# Antibody variants against a Rhodospirillales DUF6898 domain-containing protein

The target is a DUF6898 domain-containing protein from Rhodospirillales: MRHQGYILEFHQVGSYVKVSAFDPVTLTEVSTMGPANLSQAELGRLAIRKLEFVLARQNADSAGGTPGERK

The starting antibody Fv, numbered sequentially along each chain: VH: EVQLVQSGAEVKKPGESLKISCKGSGYSSTFSVNGWVRQMPGKGLEWMGDIISDNGFITYSEKFKVQVTISADKSISTAYLQWSSLKASDTAMYYCARVDFYSPDDNSGQFAYWGQGTLVTVSS VL: DIVMTQTPLSLSVTPGQPASISCRSSQSLQDSNGNIYLHWYLQKPGQSPQLLIYKASNRASGVPDRFSGSGSGTDFTLKISRVEAEDVGVYYCSQDHKLPITFGQGTKVEIK

Folding the sequences together gives this model.
């Protein structure tokens, strides 16, 4: 399933759904969980929120070569 | 091996606050659900709610959602159950229980791990 | 809410005899893929509950093979082929197909 250029996958685990979000540009994948009574749109947002947090940290790390950093 | 260790027994008066804890160790998975189960004296098991460790999402039983607060501190692998104002009817054993989702033969959210229980007694 | 109903609520068994506990749910516990979200727990006297059977028929780690689970849809059974003294306690069925998670009333198993 595609959403905003990300690929979402949903796997029910009892009363919960494991939802994965994949960014095909950076090859970054994250997973999280939500209760099964949420819509796929709501579950997708949980995973996308986590993915965007991870992507933002990757960008900050790439952009910030810190002077004085050792080893 | 997963272990869940709960805080000790509590004797309280009506109207007092209380926060009990459940510390986990030995996890094989980054995903878990920490649930709370009440057992009133001589009664069966009642699910109160749970918290997903990864994202902090909390689900409450309707019966309990205005009576208790569920929370967690992920940095110390600890889940909490708390009351702002205890009632005598809160006297019960409280279990924490946990689901891990990384078994190849386990795609369901059953409670495989249980704490030892925390007895809460509320009496005048 | 899915209501879980156990029968009997109490069972007194001669050692070595079989025991059978029924659990009925008010709604199907199967998803569209056929997965069954019915579990059995045993609470021995003075102890925490412990997982016995998951997904209707799978024994949890360390559970003896004298315990077996069966059923589908809304009707489930736990069987103990030969009851031993260590099997005394309260047996609960539980569902986690739909929130809220619910338990049966419990079946107390005693030795005569």
């Amino acid at each position: 399933m595609r959403h905003q250029g990300y690929i979402l996958e949903f796997h029910q685990v009892g009363s919960y759904v494991k939802v994965s979000a994949f960014d095909p540009v950076t090859l970054t994948e994250v997973s999280t969980m939500g209760p099964a009574n949420l819509s796929q749109a709501e579950l997708g947002r949980l995973a996308i929120r986590k993915l965007e947090f991870v992507l933002a940290r990757q960008n900050a790390d790439s952009a910030g070569g810190t002077p004085g950093e050792r080893k | 091996e997963v272990q869940l260790v709960q805080s000790g027994a509590e004797v309280k008066k009506p109207g007092e606050s209380l926060k009990i804890s459940c510390k986990g160790s030995g996890y094989s998975s980054t995903f878990s659900v920490n649930g709370w189960v009440r057992q009133m004296p001589g009664k069966g098991l009642e699910w109160m709610g749970d918290i997903i460790s990864d994202n902090g999402f909390i689900t409450y039983s309707e019966k309990f959602k205005v009576q208790v607060t569920i929370s967690a501190d992920k940095s110390i692998s600890t889940a909490y159950l708390q009351w702002s104002s205890l009632k005598a009817s809160d006297t019960a054993m409280y279990y924490c229980a946990r689901v891990d989702f990384y078994s190849p033969d386990d795609n369901s959210g059953q409670f495989a791990y249980w704490g030892q229980g925390t007895l809460v007694t509320v009496s005048s | 809410d899915i209501v879980m109903t156990q029968t009997p609520l109490s069972l007194s068994v001669t050692p070595g005899q079989p025991a059978s506990i029924s659990c009925r749910s008010s709604q199907s516990l199967q998803d569209s893929n056929g997965n069954i979200y019915l579990h059995w727990y045993l609470q021995k006297p003075g102890q925490s509950p412990q997982l016995l059977i998951y997904k209707a028929s799978n024994r949890a780690s360390g559970v003896p093979d004298r315990f077996s689970g069966s059923g589908s849809g809304t009707d489930f059974t736990l069987k103990i082929s030969r009851v031993e003294a260590e099997d005394v306690g309260v047996y609960y069925c539980s569902q986690d197909h739909k929130l809220p998670i619910t338990f049966g009333q419990g079946t107390k198993v005693e030795i005569k």

All structures and binding outcomes described here are computed predictions, not measurements.

## Trial 1: heavy-chain I52M

Methionine replaces heavy-chain I52, which lies in CDR-H2 against target Y16, M33 and G34. The variant ranks worse than its parent, the starting design, and is dropped. It has no reliable binding pose. A longer, more flexible side chain may fit less snugly than branched isoleucine.

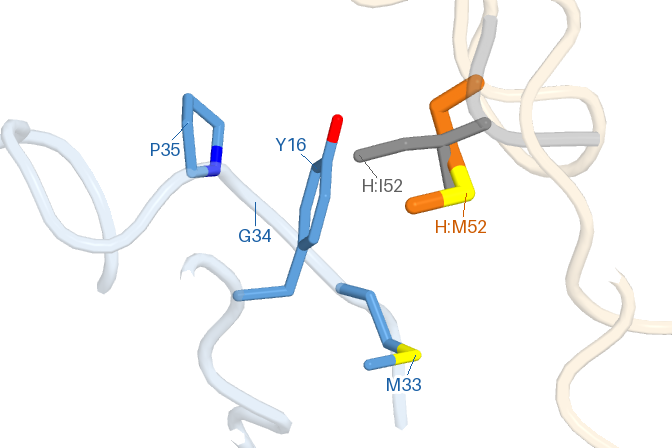
Heavy-chain I52M, with the old side chain gray, the new one orange, and target Y16, M33, G34 and P35 blue. Here and below, any dashes link polar atoms that lie close in one sampled model; the text goes by what most predictions agree on, which may be fewer bonds.

## Trial 2: heavy-chain F57K

Heavy-chain F57 in CDR-H2 rests on target P35 and L38. Replacement with lysine brings a large predicted loss, and the parent stays. The new contacts are uncertain, but a charged group is probably ill suited to this nonpolar patch.

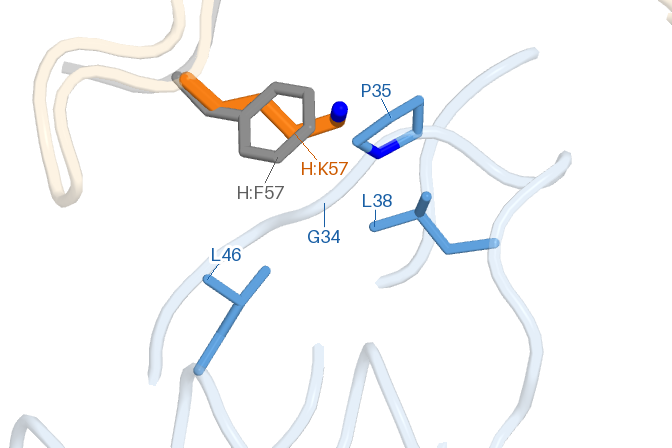
Heavy-chain F57K superimposed on the parent's pose, with target G34, P35, L38 and L46.

## Trial 3: heavy-chain F31R

Arginine replaces heavy-chain F31, a CDR-H1 residue lying along target S31, T32 and M33. Predicted binding is weaker, so phenylalanine remains. No dependable pose emerges, though repulsion from nearby target K18 and K50 is a possible cause.

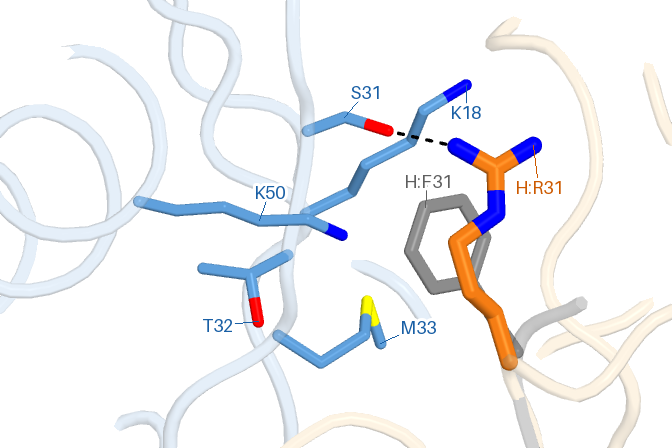
Heavy-chain F31R beside target K18, S31, T32, M33 and K50.

## Trial 4: heavy-chain N55K/light-chain D96E

Lysine replaces heavy-chain N55 in CDR-H2, which hydrogen-bonds to target T32 and the M33 backbone. Glutamate replaces light-chain D96 in CDR-L3, whose backbone hydrogen-bonds to target S15. The pair ranks far worse and is discarded. The antibody cannot be placed with confidence. Losing the asparagine's bonds may contribute, but the two effects cannot be separated.

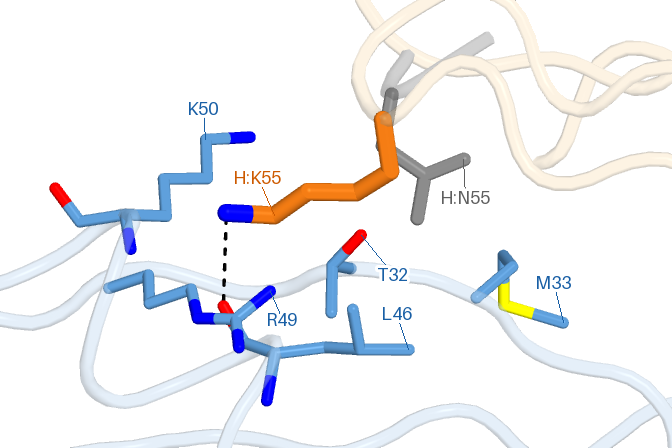
Heavy-chain N55K with target T32, M33, L46, R49 and K50.

## Trial 5: heavy-chain D50L/light-chain K98Y

Heavy-chain D50 in CDR-H2, which touches and hydrogen-bonds to target Y16, becomes leucine. Light-chain K98 in CDR-L3, grazing target S15, becomes tyrosine. The modelled interface deteriorates, and neither is kept. Leucine meets Y16 without the hydrogen bond, tyrosine still only grazes S15, and light-chain L99 gains contact with target P35. The added packing may not compensate for the missing bond.

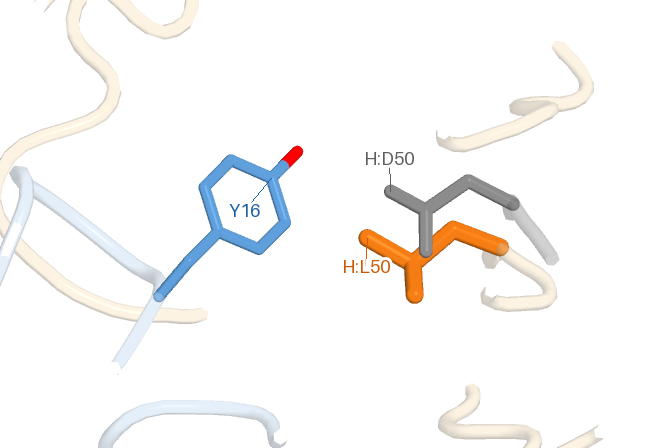
Heavy-chain D50L next to target Y16.

## Trial 6: heavy-chain F57P

Proline replaces the heavy-chain F57 ring that covers target P35 and L38. This is predicted to destabilize the complex greatly, and the parent stands. The pose is unresolved. Although nonpolar, proline probably lacks the necessary reach and may distort the backbone.

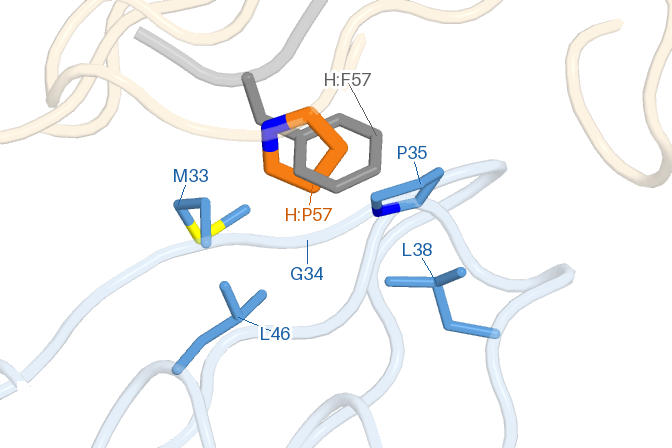
Heavy-chain F57P near target M33, G34, P35, L38 and L46.

## Trial 7: heavy-chain F31L/S108T

Heavy-chain F31, against target S31, T32 and M33, becomes leucine, while heavy-chain S108 in CDR-H3, brushing target V13, becomes threonine. The variant ranks about level with the parent, which is retained. Leucine contacts target K18, T32 and M33, and threonine remains peripheral. An aromatic ring appears dispensable at heavy-chain position 31.

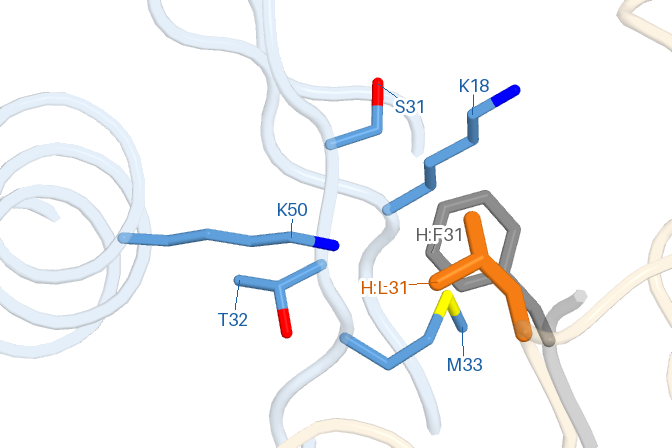
Heavy-chain F31L alongside target K18, S31, T32, M33 and K50.

## Trial 8: light-chain D96I

Isoleucine replaces light-chain D96, which holds target S15 through backbone hydrogen bonds. Predicted binding is stronger, and this variant becomes the parent. The bonds persist, isoleucine packs against target Y16, and the backbones of light-chain H97 and K98 gain bonds to S15. A nonpolar neighbor probably suits the tyrosine ring better than a carboxylate does, and may help seat the loop.

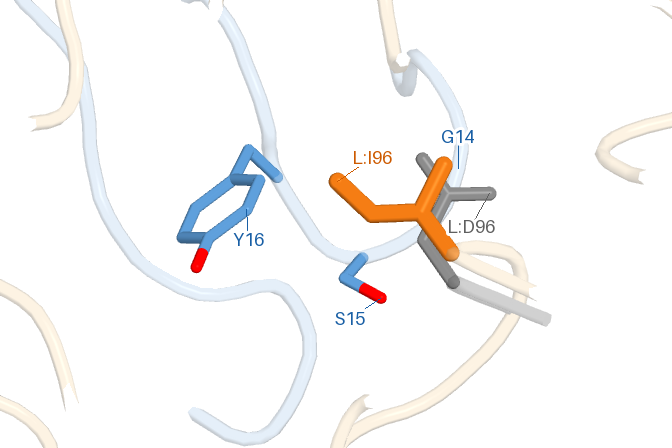
Light-chain D96I with target G14, S15 and Y16.

## Trial 9: heavy-chain F57I

Heavy-chain F57, which in this parent touches target P35, L38 and L46, becomes isoleucine. Predicted binding is essentially unchanged, and phenylalanine stays. Isoleucine retains the P35 and L46 contacts. Taken with lysine and proline, this suggests that the patch needs nonpolar bulk, aromatic or otherwise.

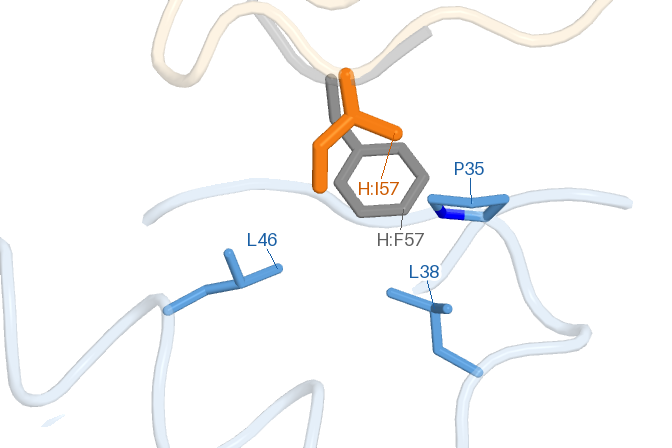
Heavy-chain F57I beside target P35, L38 and L46.

## Trial 10: heavy-chain N55D

Aspartate replaces heavy-chain N55, the hydrogen-bonding partner of target T32 and the M33 backbone. The predicted loss is large, so asparagine is retained. No trustworthy pose is available. Aspartate is similar in size but charged and lacks the amide's donor group, so hydrogen-bond donation or neutrality probably matters here.

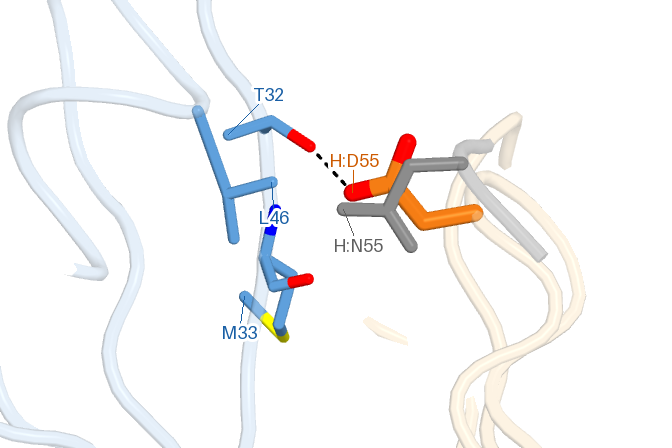
Heavy-chain N55D near target T32, M33 and L46.

## Trial 11: heavy-chain I52F/light-chain H97L

Phenylalanine replaces heavy-chain I52, now against target M33 and G34. Leucine replaces light-chain H97 in CDR-L3, which shares a backbone hydrogen bond with target S15. The modelled interface deteriorates sharply, and both are dropped. In a shifted pose, phenylalanine meets target Y16, G34 and P35, leucine's backbone bonds to target G14, and light-chain K98 loses its S15 bond. The larger ring may displace the antibody, although either replacement could contribute.

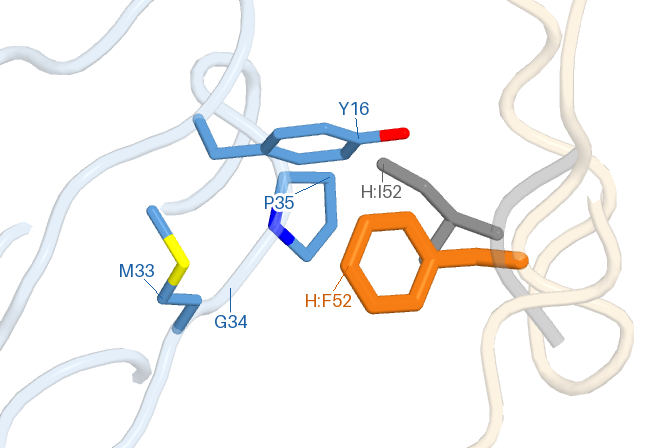
Heavy-chain I52F with target Y16, M33, G34 and P35, the parent overlaid on the new pose.

## Trial 12: heavy-chain D50M/F101Y

Heavy-chain D50, hydrogen-bonded to target Y16, becomes methionine. Heavy-chain F101 in CDR-H3, nestled among target V13, Y16 and M33, becomes tyrosine. Predicted binding is much weaker, leaving the parent in place. The new geometry is uncertain. Removing a hydrogen-bond partner and adding a hydroxyl to largely nonpolar surroundings could both be costly.

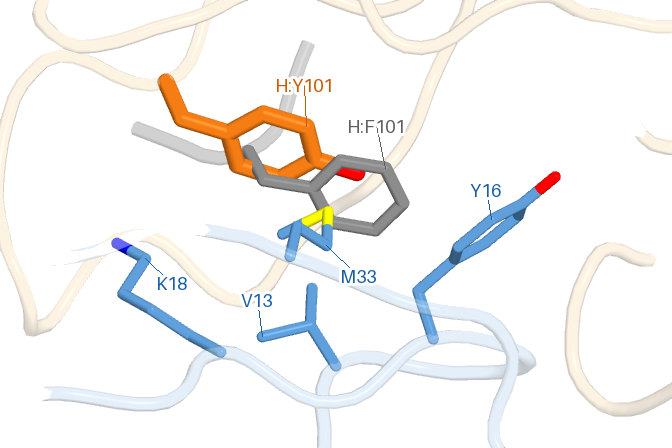
Heavy-chain F101Y among target V13, Y16, K18 and M33.

## Trial 13: heavy-chain I52H/N55I

Histidine replaces heavy-chain I52, which contacts target M33 and G34, and isoleucine replaces heavy-chain N55, which bonds to target T32 and M33. The variant ranks far worse and is set aside. The pose moves: histidine bonds to the M33 backbone, and isoleucine touches target L46. Light-chain Y37 gains a bond to the target Q12 backbone, while heavy-chain F101 leaves target Y16. The new contacts apparently cannot make up for those lost.

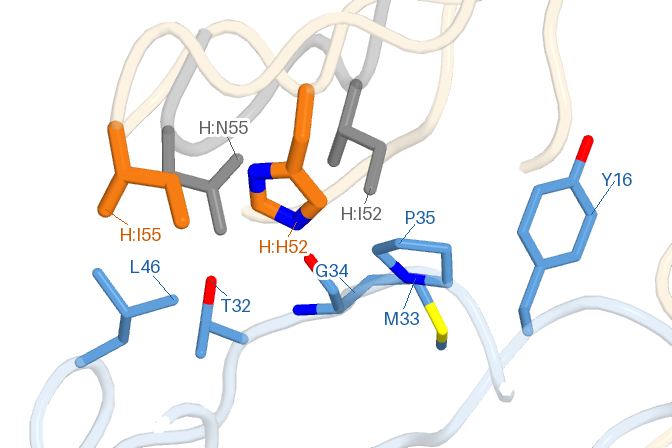
Heavy-chain I52H/N55I with target Y16, T32, M33, G34, P35 and L46.

## Trial 14: heavy-chain G109A

Alanine replaces heavy-chain G109, a CDR-H3 residue in marginal contact with target V13. The replacement is predicted to stabilize the complex and joins the parent. Alanine scarcely reaches V13 either, so contacts do not explain the gain. It may restrict the loop's flexibility.

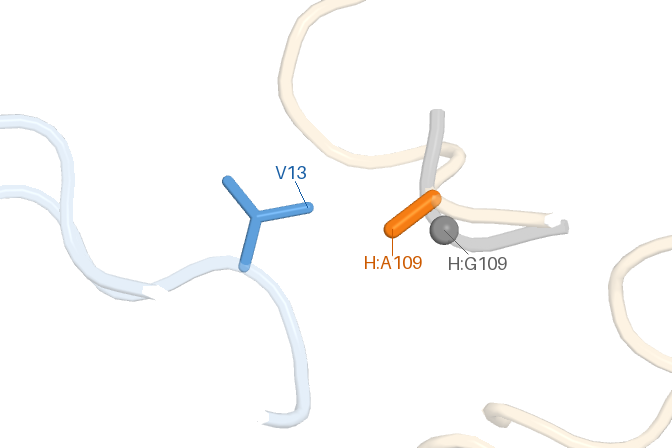
Heavy-chain G109A near target V13.

## Trial 15: heavy-chain I52V/D54N

Heavy-chain I52, against target M33 and G34, becomes valine. Heavy-chain D54 in CDR-H2, which hydrogen-bonds to target T32 and forms a salt bridge with target K50, becomes asparagine. A large predicted loss follows, and the parent stays. The antibody adopts a different pose, with valine against target S15 and N37 and asparagine just brushing N37. Reduced packing, lost charge or both may release CDR-H2 from its site.

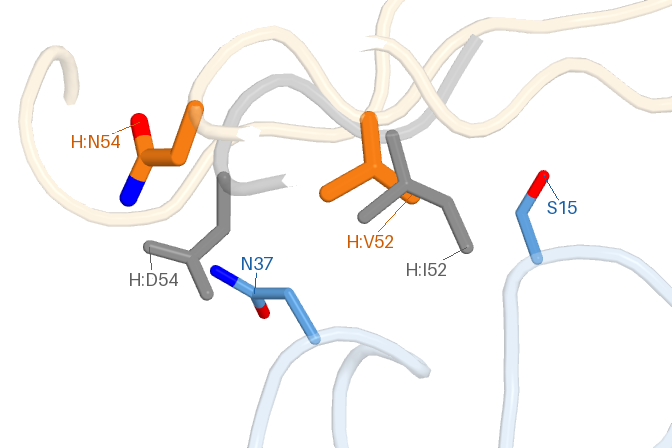
Heavy-chain I52V/D54N with target S15 and N37, the parent overlaid on the new pose.

## Trial 16: light-chain I96Y

Tyrosine replaces light-chain I96, which touches target Y16 and bonds through its backbone to target S15. The variant ranks worse, so isoleucine remains. Tyrosine preserves these interactions and adds packing against S15, while heavy-chain I52 regains contact with Y16. The contacts leave the loss unexplained, though the larger ring may introduce strain.

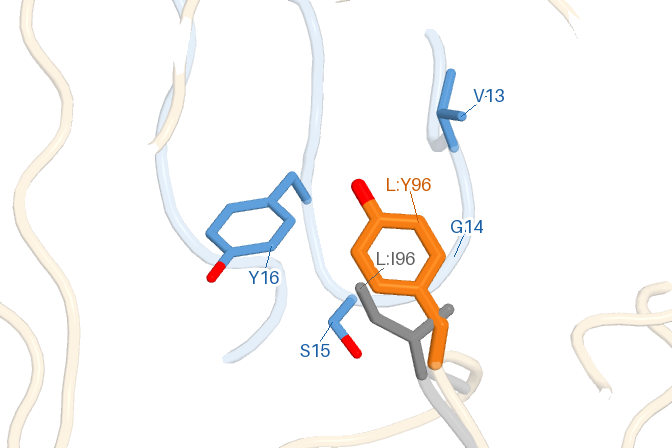
Light-chain I96Y beside target V13, G14, S15 and Y16.

## Trial 17: heavy-chain F31N/V99I

Heavy-chain F31, now spanning target K18, S31, T32 and M33, becomes asparagine. Heavy-chain V99 in CDR-H3, without a consistent target contact, becomes isoleucine. The modelled interface improves, and both replacements enter the parent. Asparagine touches only M33, while isoleucine reaches target Y16. Fuller enclosure of Y16 is a plausible reason, but neither replacement is tested alone.

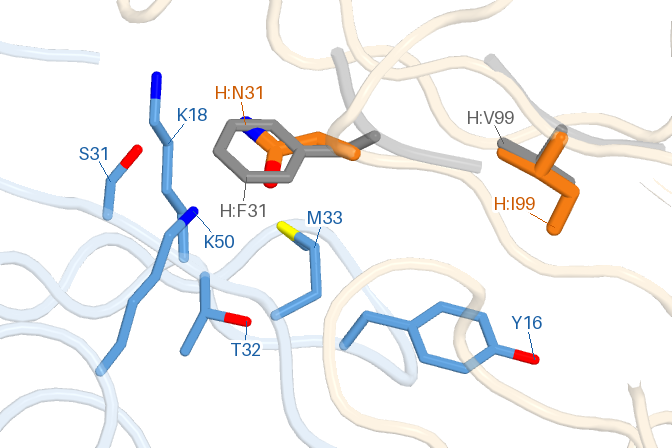
Heavy-chain F31N/V99I with target Y16, K18, S31, T32, M33 and K50.

## Trial 18: light-chain H97Y

Tyrosine replaces light-chain H97, whose backbone bonds to that of target S15. There is no clear predicted gain or loss, and histidine stays. Tyrosine keeps the bond and adds another from its backbone to S15. This position probably contributes mainly through its main chain.

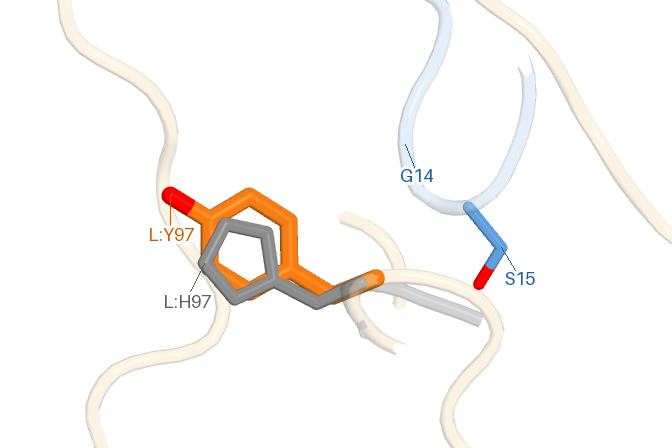
Light-chain H97Y next to target G14 and S15.

## The design with heavy-chain F31N/V99I/G109A and light-chain D96I

The best design comes from trial 17. It ranks far better than the start and has a confidently modelled interface.

Its sequence: VH: EVQLVQSGAEVKKPGESLKISCKGSGYSSTNSVNGWVRQMPGKGLEWMGDIISDNGFITYSEKFKVQVTISADKSISTAYLQWSSLKASDTAMYYCARIDFYSPDDNSAQFAYWGQGTLVTVSS VL: DIVMTQTPLSLSVTPGQPASISCRSSQSLQDSNGNIYLHWYLQKPGQSPQLLIYKASNRASGVPDRFSGSGSGTDFTLKISRVEAEDVGVYYCSQIHKLPITFGQGTKVEIK

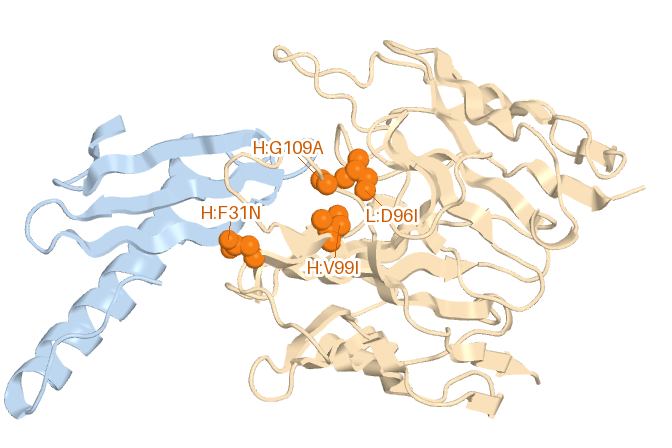
The whole complex, with the target pale blue, the antibody pale orange and side chains differing from the start as orange spheres.

## What the target wants from a binder

The predictions favor surrounding target Y16 with nonpolar side chains, here heavy-chain V33, I99 and F101 and light-chain I96, while heavy-chain D50 supplies a hydrogen bond. At light-chain position 96, isoleucine is preferred to aspartate or tyrosine. The backbone of light-chain residues 96 to 98 holds target S15, with light-chain Y37 engaging target V13 and G14 and heavy-chain N107 bonding to target H11.

Along target T32 to P35, the favored heavy-chain arrangement is branched I52, a neutral amide at 55, acidic D54 paired with target K50, and phenylalanine or isoleucine at 57. Elsewhere in that chain, alanine is preferred to glycine at 109, and position 31 need not be aromatic.

The predictions argue against heavy-chain arginine at 31, methionine at 52, aspartate at 55, and lysine or proline at 57. They also favor preserving heavy-chain D50, D54 and F101, although that evidence comes only from paired replacements.